Scientist: The target is acylphosphatase: MKKRLEAKVYGRVQVVMFRDFTQRNARKLGLTGFARNETDGTVWVVAEGEEEKLKLLLAKLNRGPMFARVEEVEIEWKEPSGKFRDFAIEYAN

The starting nanobody is: ELQLVESGGGLVQAGGSLTVSCAASGRTSSIYQSGWSRQAPGKERELVAGNTRSGITIYADTVKGRFTISRDNAKNTLYLQMNSLKPEDTAMYYCAAQLEVDDWDFEVYWGQGTQVTVSG

Modelled complex:
């Protein structure tokens, strides 16, 4: 069943290649969406695809890449928009 | 399966320069992120510089403009050129690499470190 995961990742998670880590793992899991650094120091992740694969991505987000220190991941589950074709790195305005 | 060996550490005067190297052997084709961290006595390990296989490079704010990370893929060696060294750069410098093992597993490997000591 396809779902949408929205995640806000807290910790030492910017300037540690977190978005690259997220994009690579999401693409391997067949997920679409994006990851973005936020001005409050968090990383915002939106991912759509199979619920089982989204749960695996969430496990990866809680661990983070080797230079990150993930303190908390806040999540919401939503209906998929179906608008993403790949997993992108986005930039805040 | 991956071995990382740092070299090039030593004692240097403040304002001086030093290059540290990290030679990788084994499953080097599986590396997708690598870089340098450092740990000073009594402090937590902190990122210094990182590099992705795709060419993204990052630096800690405390070293921007002074340190340069580079890679020689033919030699499987990661370098950190450190210029304008300060006493606060004194630390054990560790090379690290993150590998993909299969579809969703990954492993992290760390070297044993090379000591950089900046006096003056």
């Amino acid at each position: 069943m396809k779902k949408r995961l929205e995640a806000k990742v807290y910790g030492r998670v910017q300037v540690v290649m977190f978005r690259d880590f997220t994009q690579r793992n999401a693409r391997k899991l067949g997920l679409t969406g994006f990851a973005r650094n936020e001005t409050d120091g968090t990383v915002w992740v939106v991912a759509e695809g199979e619920e089982e694969k989204l749960k695996l991505l969430l496990a990866k987000l809680n661990r983070g890449p080797m230079f990150a220190r993930v303190e908390e991941v806040e999540i919401e589950w939503k209906e998929p928009s179906g608008k993403f074709r790949d997993f992108a790195i986005e930039y805040a305005n | 399966e991956l071995q990382l060996v740092e070299s090039g550490g030593g004692l240097v005067q403040a304002g001086g320069s030093l290059t540290v190297s990290c030679a990788a052997s084994g499953r080097t084709s599986s590396i997708y992120q690598s870089g340098w961290s450092r740990q000073a006595p009594g402090k937590e390990r902190e990122l210094v510089a990182g590099n992705t296989r795709s060419g993204i490079t990052i630096y800690a704010d405390t070293v921007k403009g002074r340190f340069t990370i580079s890679r020689d893929n033919a030699k499987n060696t990661l370098y950190l050129q450190m210029n304008s060294l300060k006493p606060e750069d004194t630390a054990m410098y560790y090379c690290a690499a993150q590998l993909e093992v299969d579809d969703w597993d990954f492993e992290v490997y760390w070297g044993q470190g090379t000591q950089v000591t900046v006096s003056g």

None of these binders was made or tested; all structures and binding effects are predictions.

Numbering each chain sequentially, the first mutant changes binder tyrosine 32 and glycine 35 to arginine, and phenylalanine 106 to tyrosine. On the target, Tyr32 touches Phe21 and Arg24, Gly35 grazes Met66 and Phe67, and Phe106 meets Phe21, Lys60 and Arg63. How does its affinity compare with the start?

Colleague: It is predicted to fall far short, with no reliable pose. Arginine at 32 may repel target Arg24, and at 35 it may not fit.

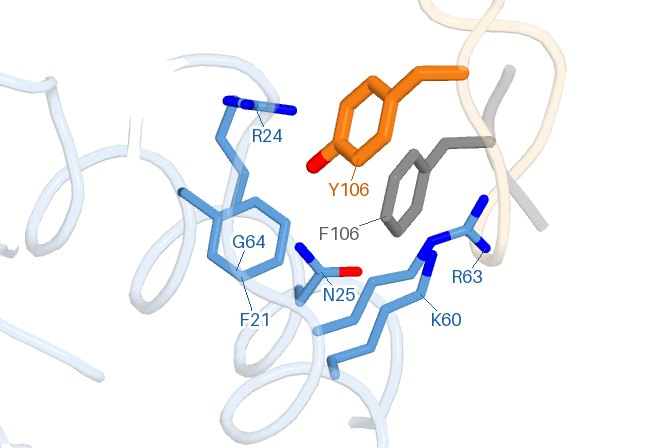
Phenylalanine 106 to tyrosine near target Phe21 and Arg63, with the old side chain gray, the new orange and target residues blue. Only one of the repeated predictions is pictured each time, with dashes for its possible hydrogen bonds; only those that persist from model to model count as bonds in the text.

Scientist: In CDR1, Ser34 and Gly35 both graze target Met66 and Phe67. Do serine 34 to aspartate and glycine 35 to proline make a better or worse binder?

Colleague: A far worse one, in the prediction. Its placement is uncertain, but a charge and a proline could disturb the binder's strand.

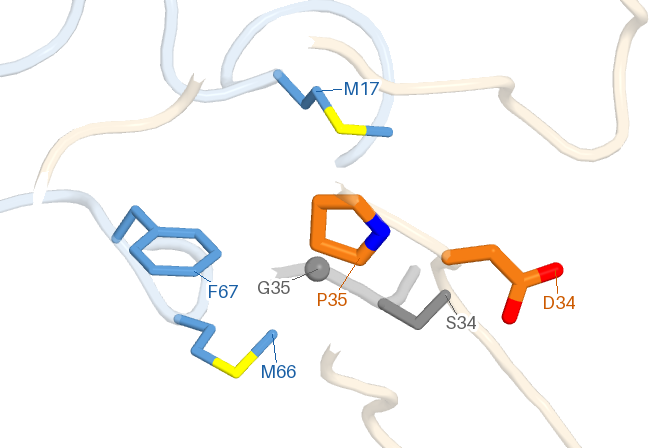
Serine 34 to aspartate and glycine 35 to proline near target Met17, Met66 and Phe67.

Scientist: Next come serine 34 to threonine, serine 54 to phenylalanine and valine 108 to lysine. Ser54 skims target Asp20, and Val108 rests on target Met66. Tell me if binding is compromised.

Colleague: Yes, predicted binding is compromised. No clear pose emerges, though lysine probably suits the nonpolar methionine less than valine does.

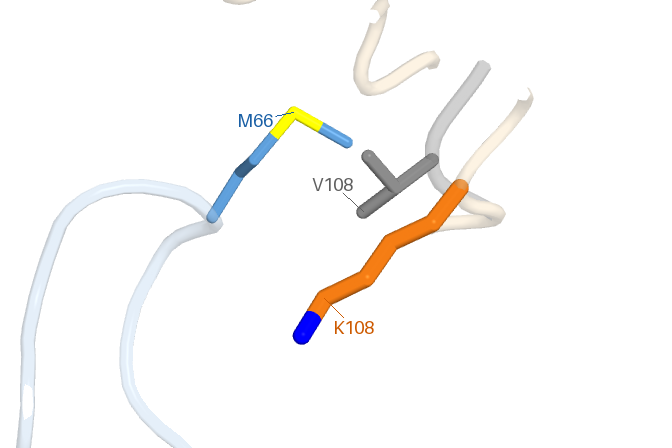
Valine 108 to lysine beside target Met66.

Scientist: CDR3's Gln98 touches target Met66 and hydrogen-bonds to its backbone. Is glutamine 98 to leucine, with tyrosine 32 to glutamate, harmful or helpful?

Colleague: Very harmful, apparently, with no dependable modelled pose. Leucine's side chain cannot make that bond, but neither change is isolated.

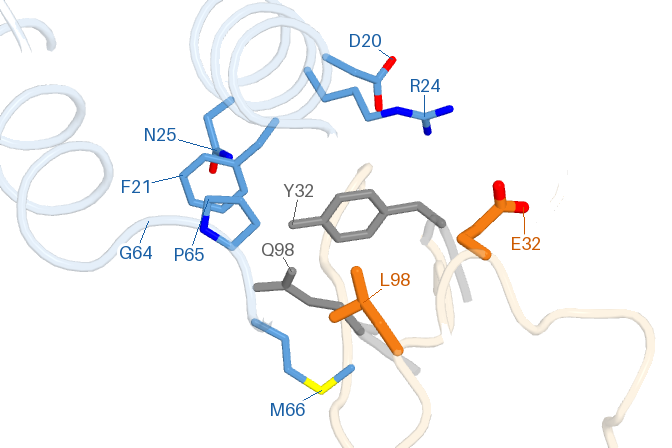
Glutamine 98 to leucine and tyrosine 32 to glutamate near target Arg24 and Met66.

Scientist: Ile58 covers target Val15, Val16 and Met17, while Glu100 pairs with target Arg24 and Lys28. Are isoleucine 58 to methionine, glutamine 98 to serine and glutamate 100 to tryptophan an upgrade?

Colleague: No, a predicted downgrade. The new contacts are uncertain, but removing an acid beside two positive residues may contribute.

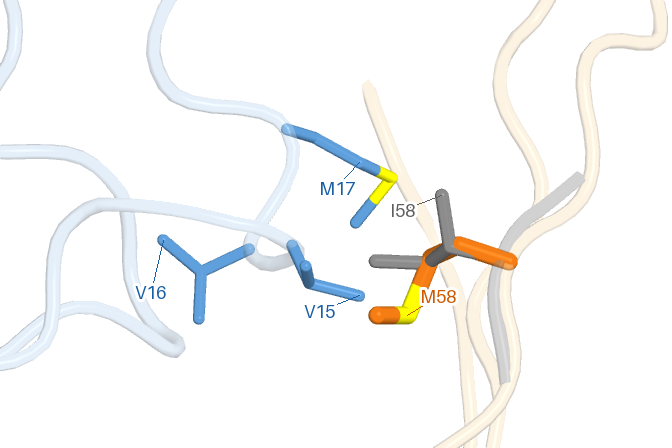
Isoleucine 58 to methionine, laid onto the earlier pose, near target Val15, Val16 and Met17.

Scientist: Gln33 hydrogen-bonds to the target's Asp20 and Met17 backbone, and binder Asn51 brushes that methionine. How does a mutant with glutamine 33 to methionine, glycine 35 to tyrosine and asparagine 51 to tryptophan compare?

Colleague: Its computed binding falls far short of the start, without a settled pose. Two bulky rings and the loss of glutamine's bonds are plausible causes.

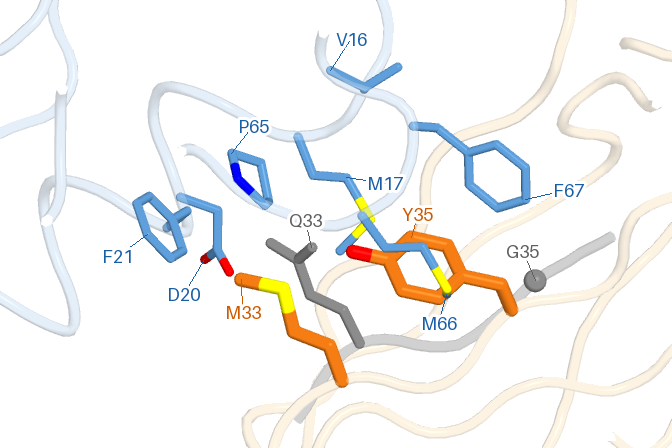
Glutamine 33 to methionine and glycine 35 to tyrosine near target Met17, Asp20 and Phe67.

Scientist: Do serine 34 to leucine and valine 108 to glutamate, both beside target Met66, give a better or worse binder?

Colleague: A worse one, as modelled. The pose is unclear, but a charge at 108 may again spoil a nonpolar contact.

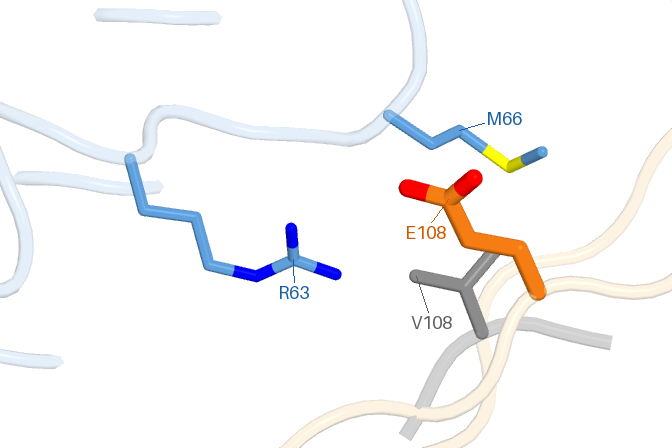
Valine 108 to glutamate near target Arg63 and Met66.

Scientist: Ala96 sits against target Met66 and Phe67. Tell me if alanine 96 to isoleucine, serine 54 to histidine and valine 108 to isoleucine compromise binding.

Colleague: Yes, binding is expected to weaken. Without a trustworthy pose, crowding around target Met66 is only a guess.

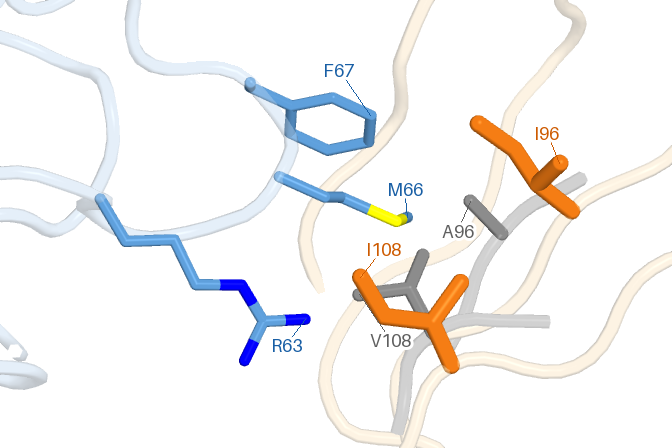
Alanine 96 and valine 108 to isoleucine near target Met66 and Phe67.

Scientist: Take tyrosine 32 to glutamate, asparagine 51 to histidine and phenylalanine 106 to tyrosine. Both old rings touch target Phe21, and Asn51 grazes target Met17. Harmful or helpful?

Colleague: Very helpful, the prediction suggests, and this becomes the best design so far. Glu32 forms a salt bridge with target Arg24. Tyr106 lies against target Phe21, Arg63 and Pro65, hydrogen-bonding to Arg63 and the Gly64 backbone. His51 still makes little contact. Charge pairing and the added bonds probably help, although binder Gln33 loses its bond to target Asp20 and no single change can take the credit.

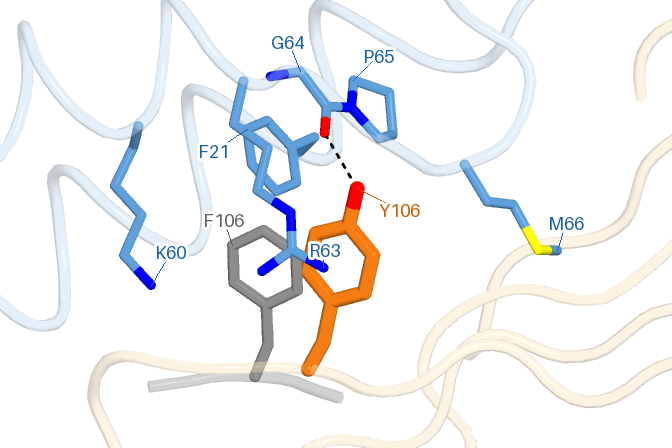
Phenylalanine 106 to tyrosine near target Phe21, Arg63, Gly64 and Pro65.

Scientist: From that design, is tyrosine 106 to histidine with aspartate 103 to phenylalanine an upgrade? Asp103 hardly reaches target Asn25 and Lys60.

Colleague: No, a computed downgrade. Phe103 gains contact with target Leu29 and Lys60, but His106 only leans on target Arg63, and binder Trp104 and Asp105 lose contacts. Those losses seem to outweigh the gain.

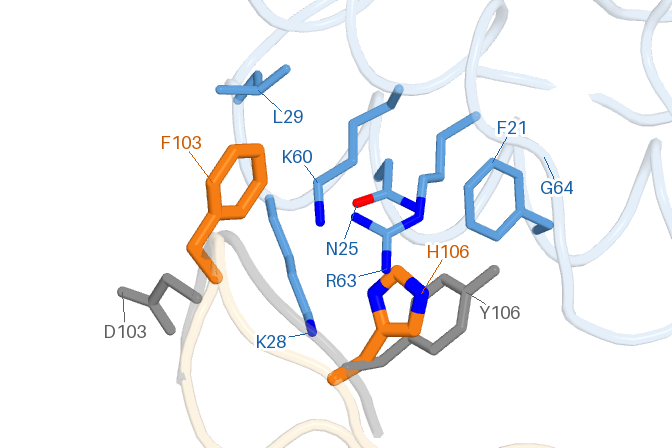
Tyrosine 106 to histidine and aspartate 103 to phenylalanine near target Leu29, Lys60 and Arg63.

Scientist: How do glutamine 98 to valine and aspartate 103 to glutamate compare with the best design so far? Gln98 now touches target Pro65 as well as Met66.

Colleague: They fall far short in predicted affinity, with no firm pose. A short, branched valine may fit poorly where glutamine reaches the target, though the other change could contribute.

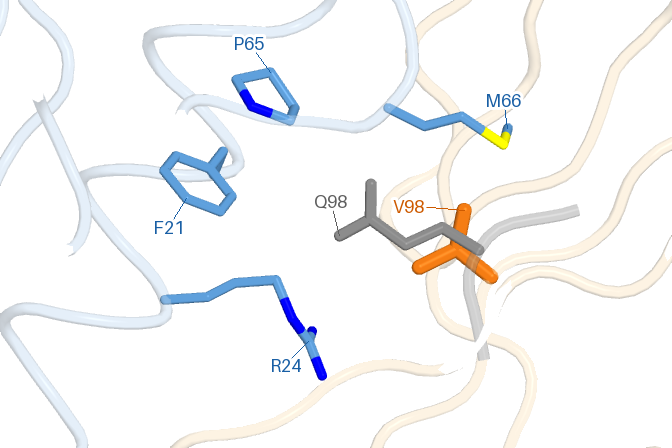
Glutamine 98 to valine near target Pro65 and Met66.

Scientist: CDR2's Arg53 has no steady partner, and CDR3's Trp104 touches target Leu29 and Leu56. Do arginine 53 to aspartate and tryptophan 104 to leucine make a better or worse binder?

Colleague: A better one, as predicted, and both carry forward. Asp53 takes over the salt bridge to target Arg24 from Glu32, and Gln33 regains target Asp20. Leu104 keeps both leucine contacts and also nestles against target Lys60. An acid likely suits this positive surface, and leucine seems large enough for the nonpolar patch.

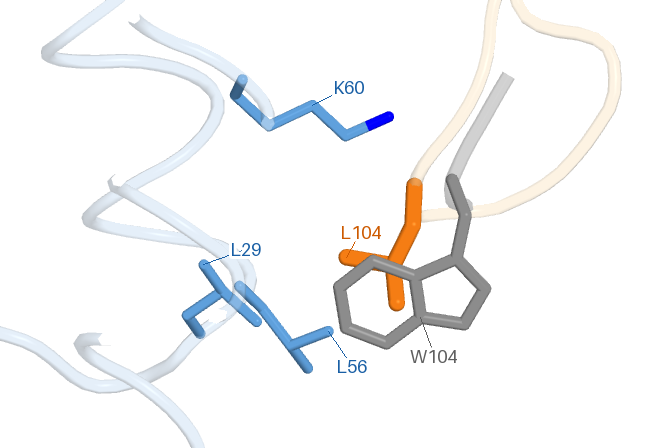
Tryptophan 104 to leucine near target Leu29, Leu56 and Lys60.

Scientist: Tell me if glutamine 33 to isoleucine and isoleucine 56 to leucine compromise binding. Gln33 bonds to target Met17 and Asp20, while Ile56 only skims that aspartate.

Colleague: Yes, modelled binding suffers. Ile33 touches target Met17 and Phe67, and Leu56 meets target Asp20, but this packing apparently cannot replace glutamine's hydrogen bonds.

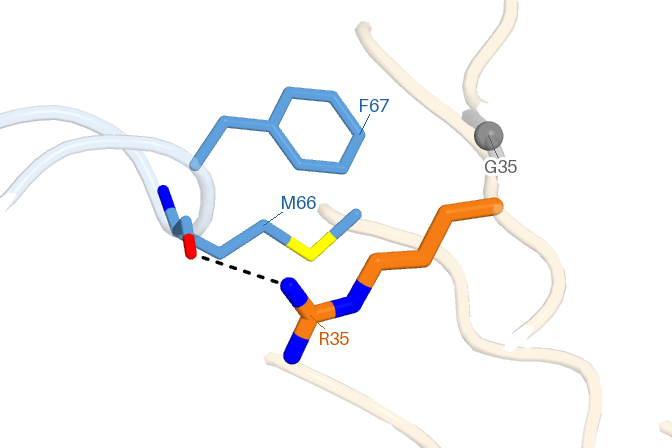
Glycine 35 to arginine near target Met66 and Phe67.

Scientist: In sequence, another mutant precedes that pair: glycine 35 to arginine, serine 54 to histidine and aspartate 103 to glycine. The old residues lightly touch target Met66 and Phe67, Asp20, and Lys28, respectively. Harmful or helpful?

Colleague: Very harmful, by prediction, with no reliable pose. Every replacement of Gly35 accompanies a large loss, suggesting little room there, though it never changes alone.

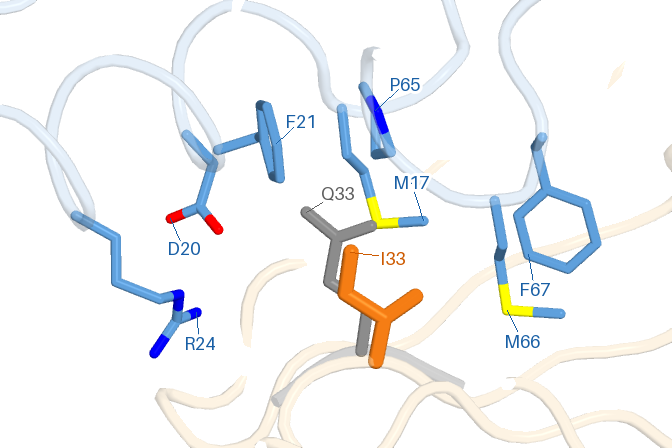
Glutamine 33 to isoleucine near target Met17, Asp20 and Phe67.

Scientist: Is glutamine 33 to isoleucine an upgrade when paired with histidine 51 to asparagine? His51 just brushes target Met17.

Colleague: No, a predicted downgrade. Ile33 again touches target Met17 and Phe67, and Asn51 remains marginal. The shared change suggests that glutamine's bonds matter.

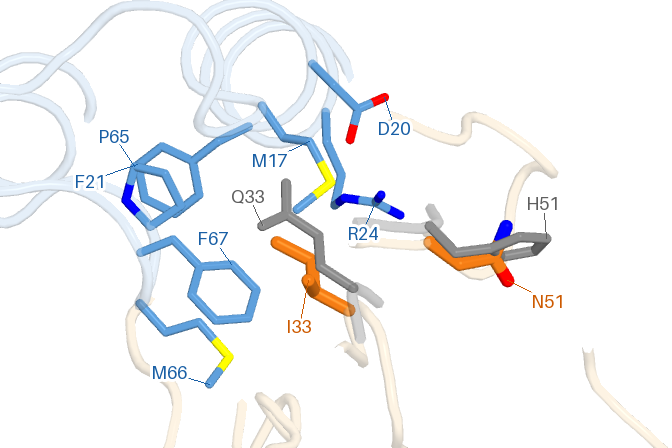
Glutamine 33 to isoleucine and histidine 51 to asparagine near target Met17 and Asp20.

Scientist: Glu32 now contacts target Arg24 and pairs with target Lys28, while Gln98 bonds to target Met66. How do glutamate 32 to tyrosine and glutamine 98 to leucine compare?

Colleague: They closely match the best design so far in computed affinity, and are not kept. Tyr32 hydrogen-bonds to target Asp20 and the Phe21 backbone, and Leu98 lies against target Phe21, Pro65 and Met66. These contacts may offset the lost ones.

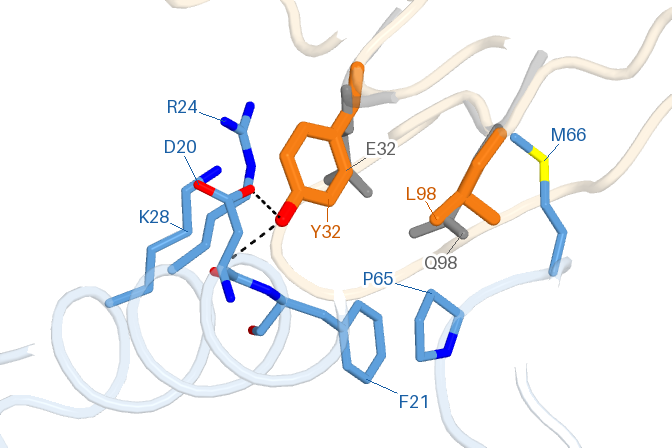
Glutamate 32 to tyrosine and glutamine 98 to leucine near target Phe21, Arg24 and Met66.

Scientist: In CDR2, Thr52 rests on target Met17 and Asp20, and Tyr59 grazes target Val15. Do threonine 52 to serine and tyrosine 59 to phenylalanine give a better or worse binder?

Colleague: A better one, as modelled, and both are kept. Ser52 and Ser54 now hydrogen-bond to target Asp20, while Phe59 stays peripheral. The smaller serine may let both hydroxyls approach, though its effect is not isolated.

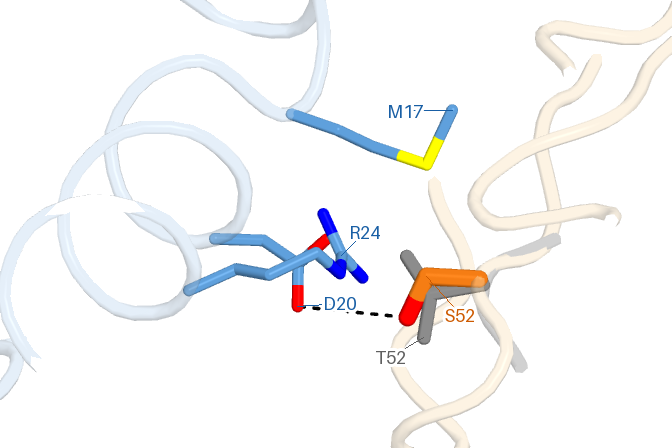
Threonine 52 to serine near target Met17, Asp20 and Arg24.

Scientist: Tell me if glutamine 33 to alanine, isoleucine 58 to aspartate and glutamine 98 to leucine compromise binding. Both glutamines bond to the target's backbone, and Ile58 covers target Val15, Val16 and Met17.

Colleague: Yes, predicted binding is badly compromised, with no convincing pose. Likely causes are a charge against that nonpolar patch and the loss of Gln33's bonds.

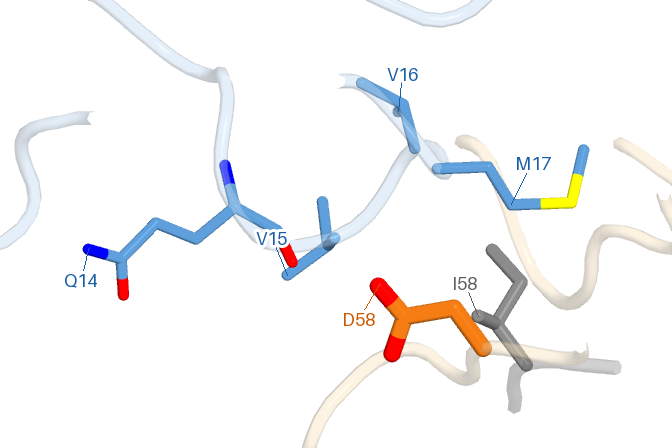
Isoleucine 58 to aspartate near target Val15, Val16 and Met17.

Scientist: Which design is best overall?

Colleague: The one carrying Glu32, His51, Ser52, Asp53, Phe59, Leu104 and Tyr106, predicted to bind far better than the start: ELQLVESGGGLVQAGGSLTVSCAASGRTSSIEQSGWSRQAPGKERELVAGHSDSGITIFADTVKGRFTISRDNAKNTLYLQMNSLKPEDTAMYYCAAQLEVDDLDYEVYWGQGTQVTVSG

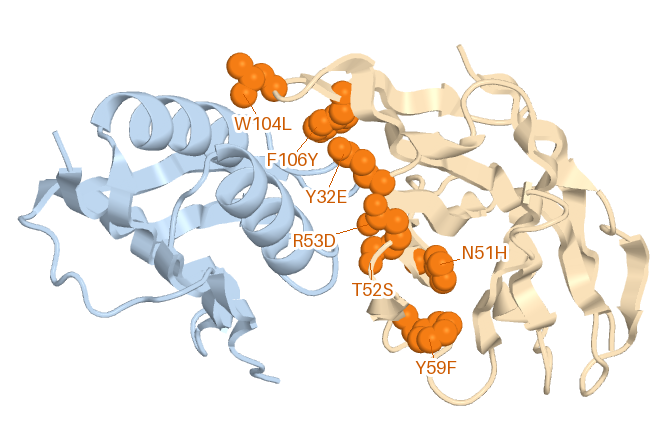
The final complex, with the target pale blue, the binder pale orange and side chains that differ from the start as orange spheres.

Scientist: What does this target want from a binder?

Colleague: The predictions favor acids at binder positions 32, 53, 100 and 105, facing target Arg24, Lys28 and Arg63. They favor hydrogen-bond donors at 33, 52 and 54 around target Asp20, and tyrosine at 106, combining packing on target Phe21 with bonds to Arg63 and Gly64. Nonpolar binder residues cover the rest: Leu47 and Ile58 around target Val16, Ala96 and Val108 on target Met66, and Leu104 on target Leu56. Glutamine suits position 98, with leucine tolerated only in the mutant that also restores Tyr32.

They disfavor replacing the binder's Gly35, removing the polar side chain at 33, or putting charges at 58 or 108. Since every mutant combines changes, each of these preferences remains an inference.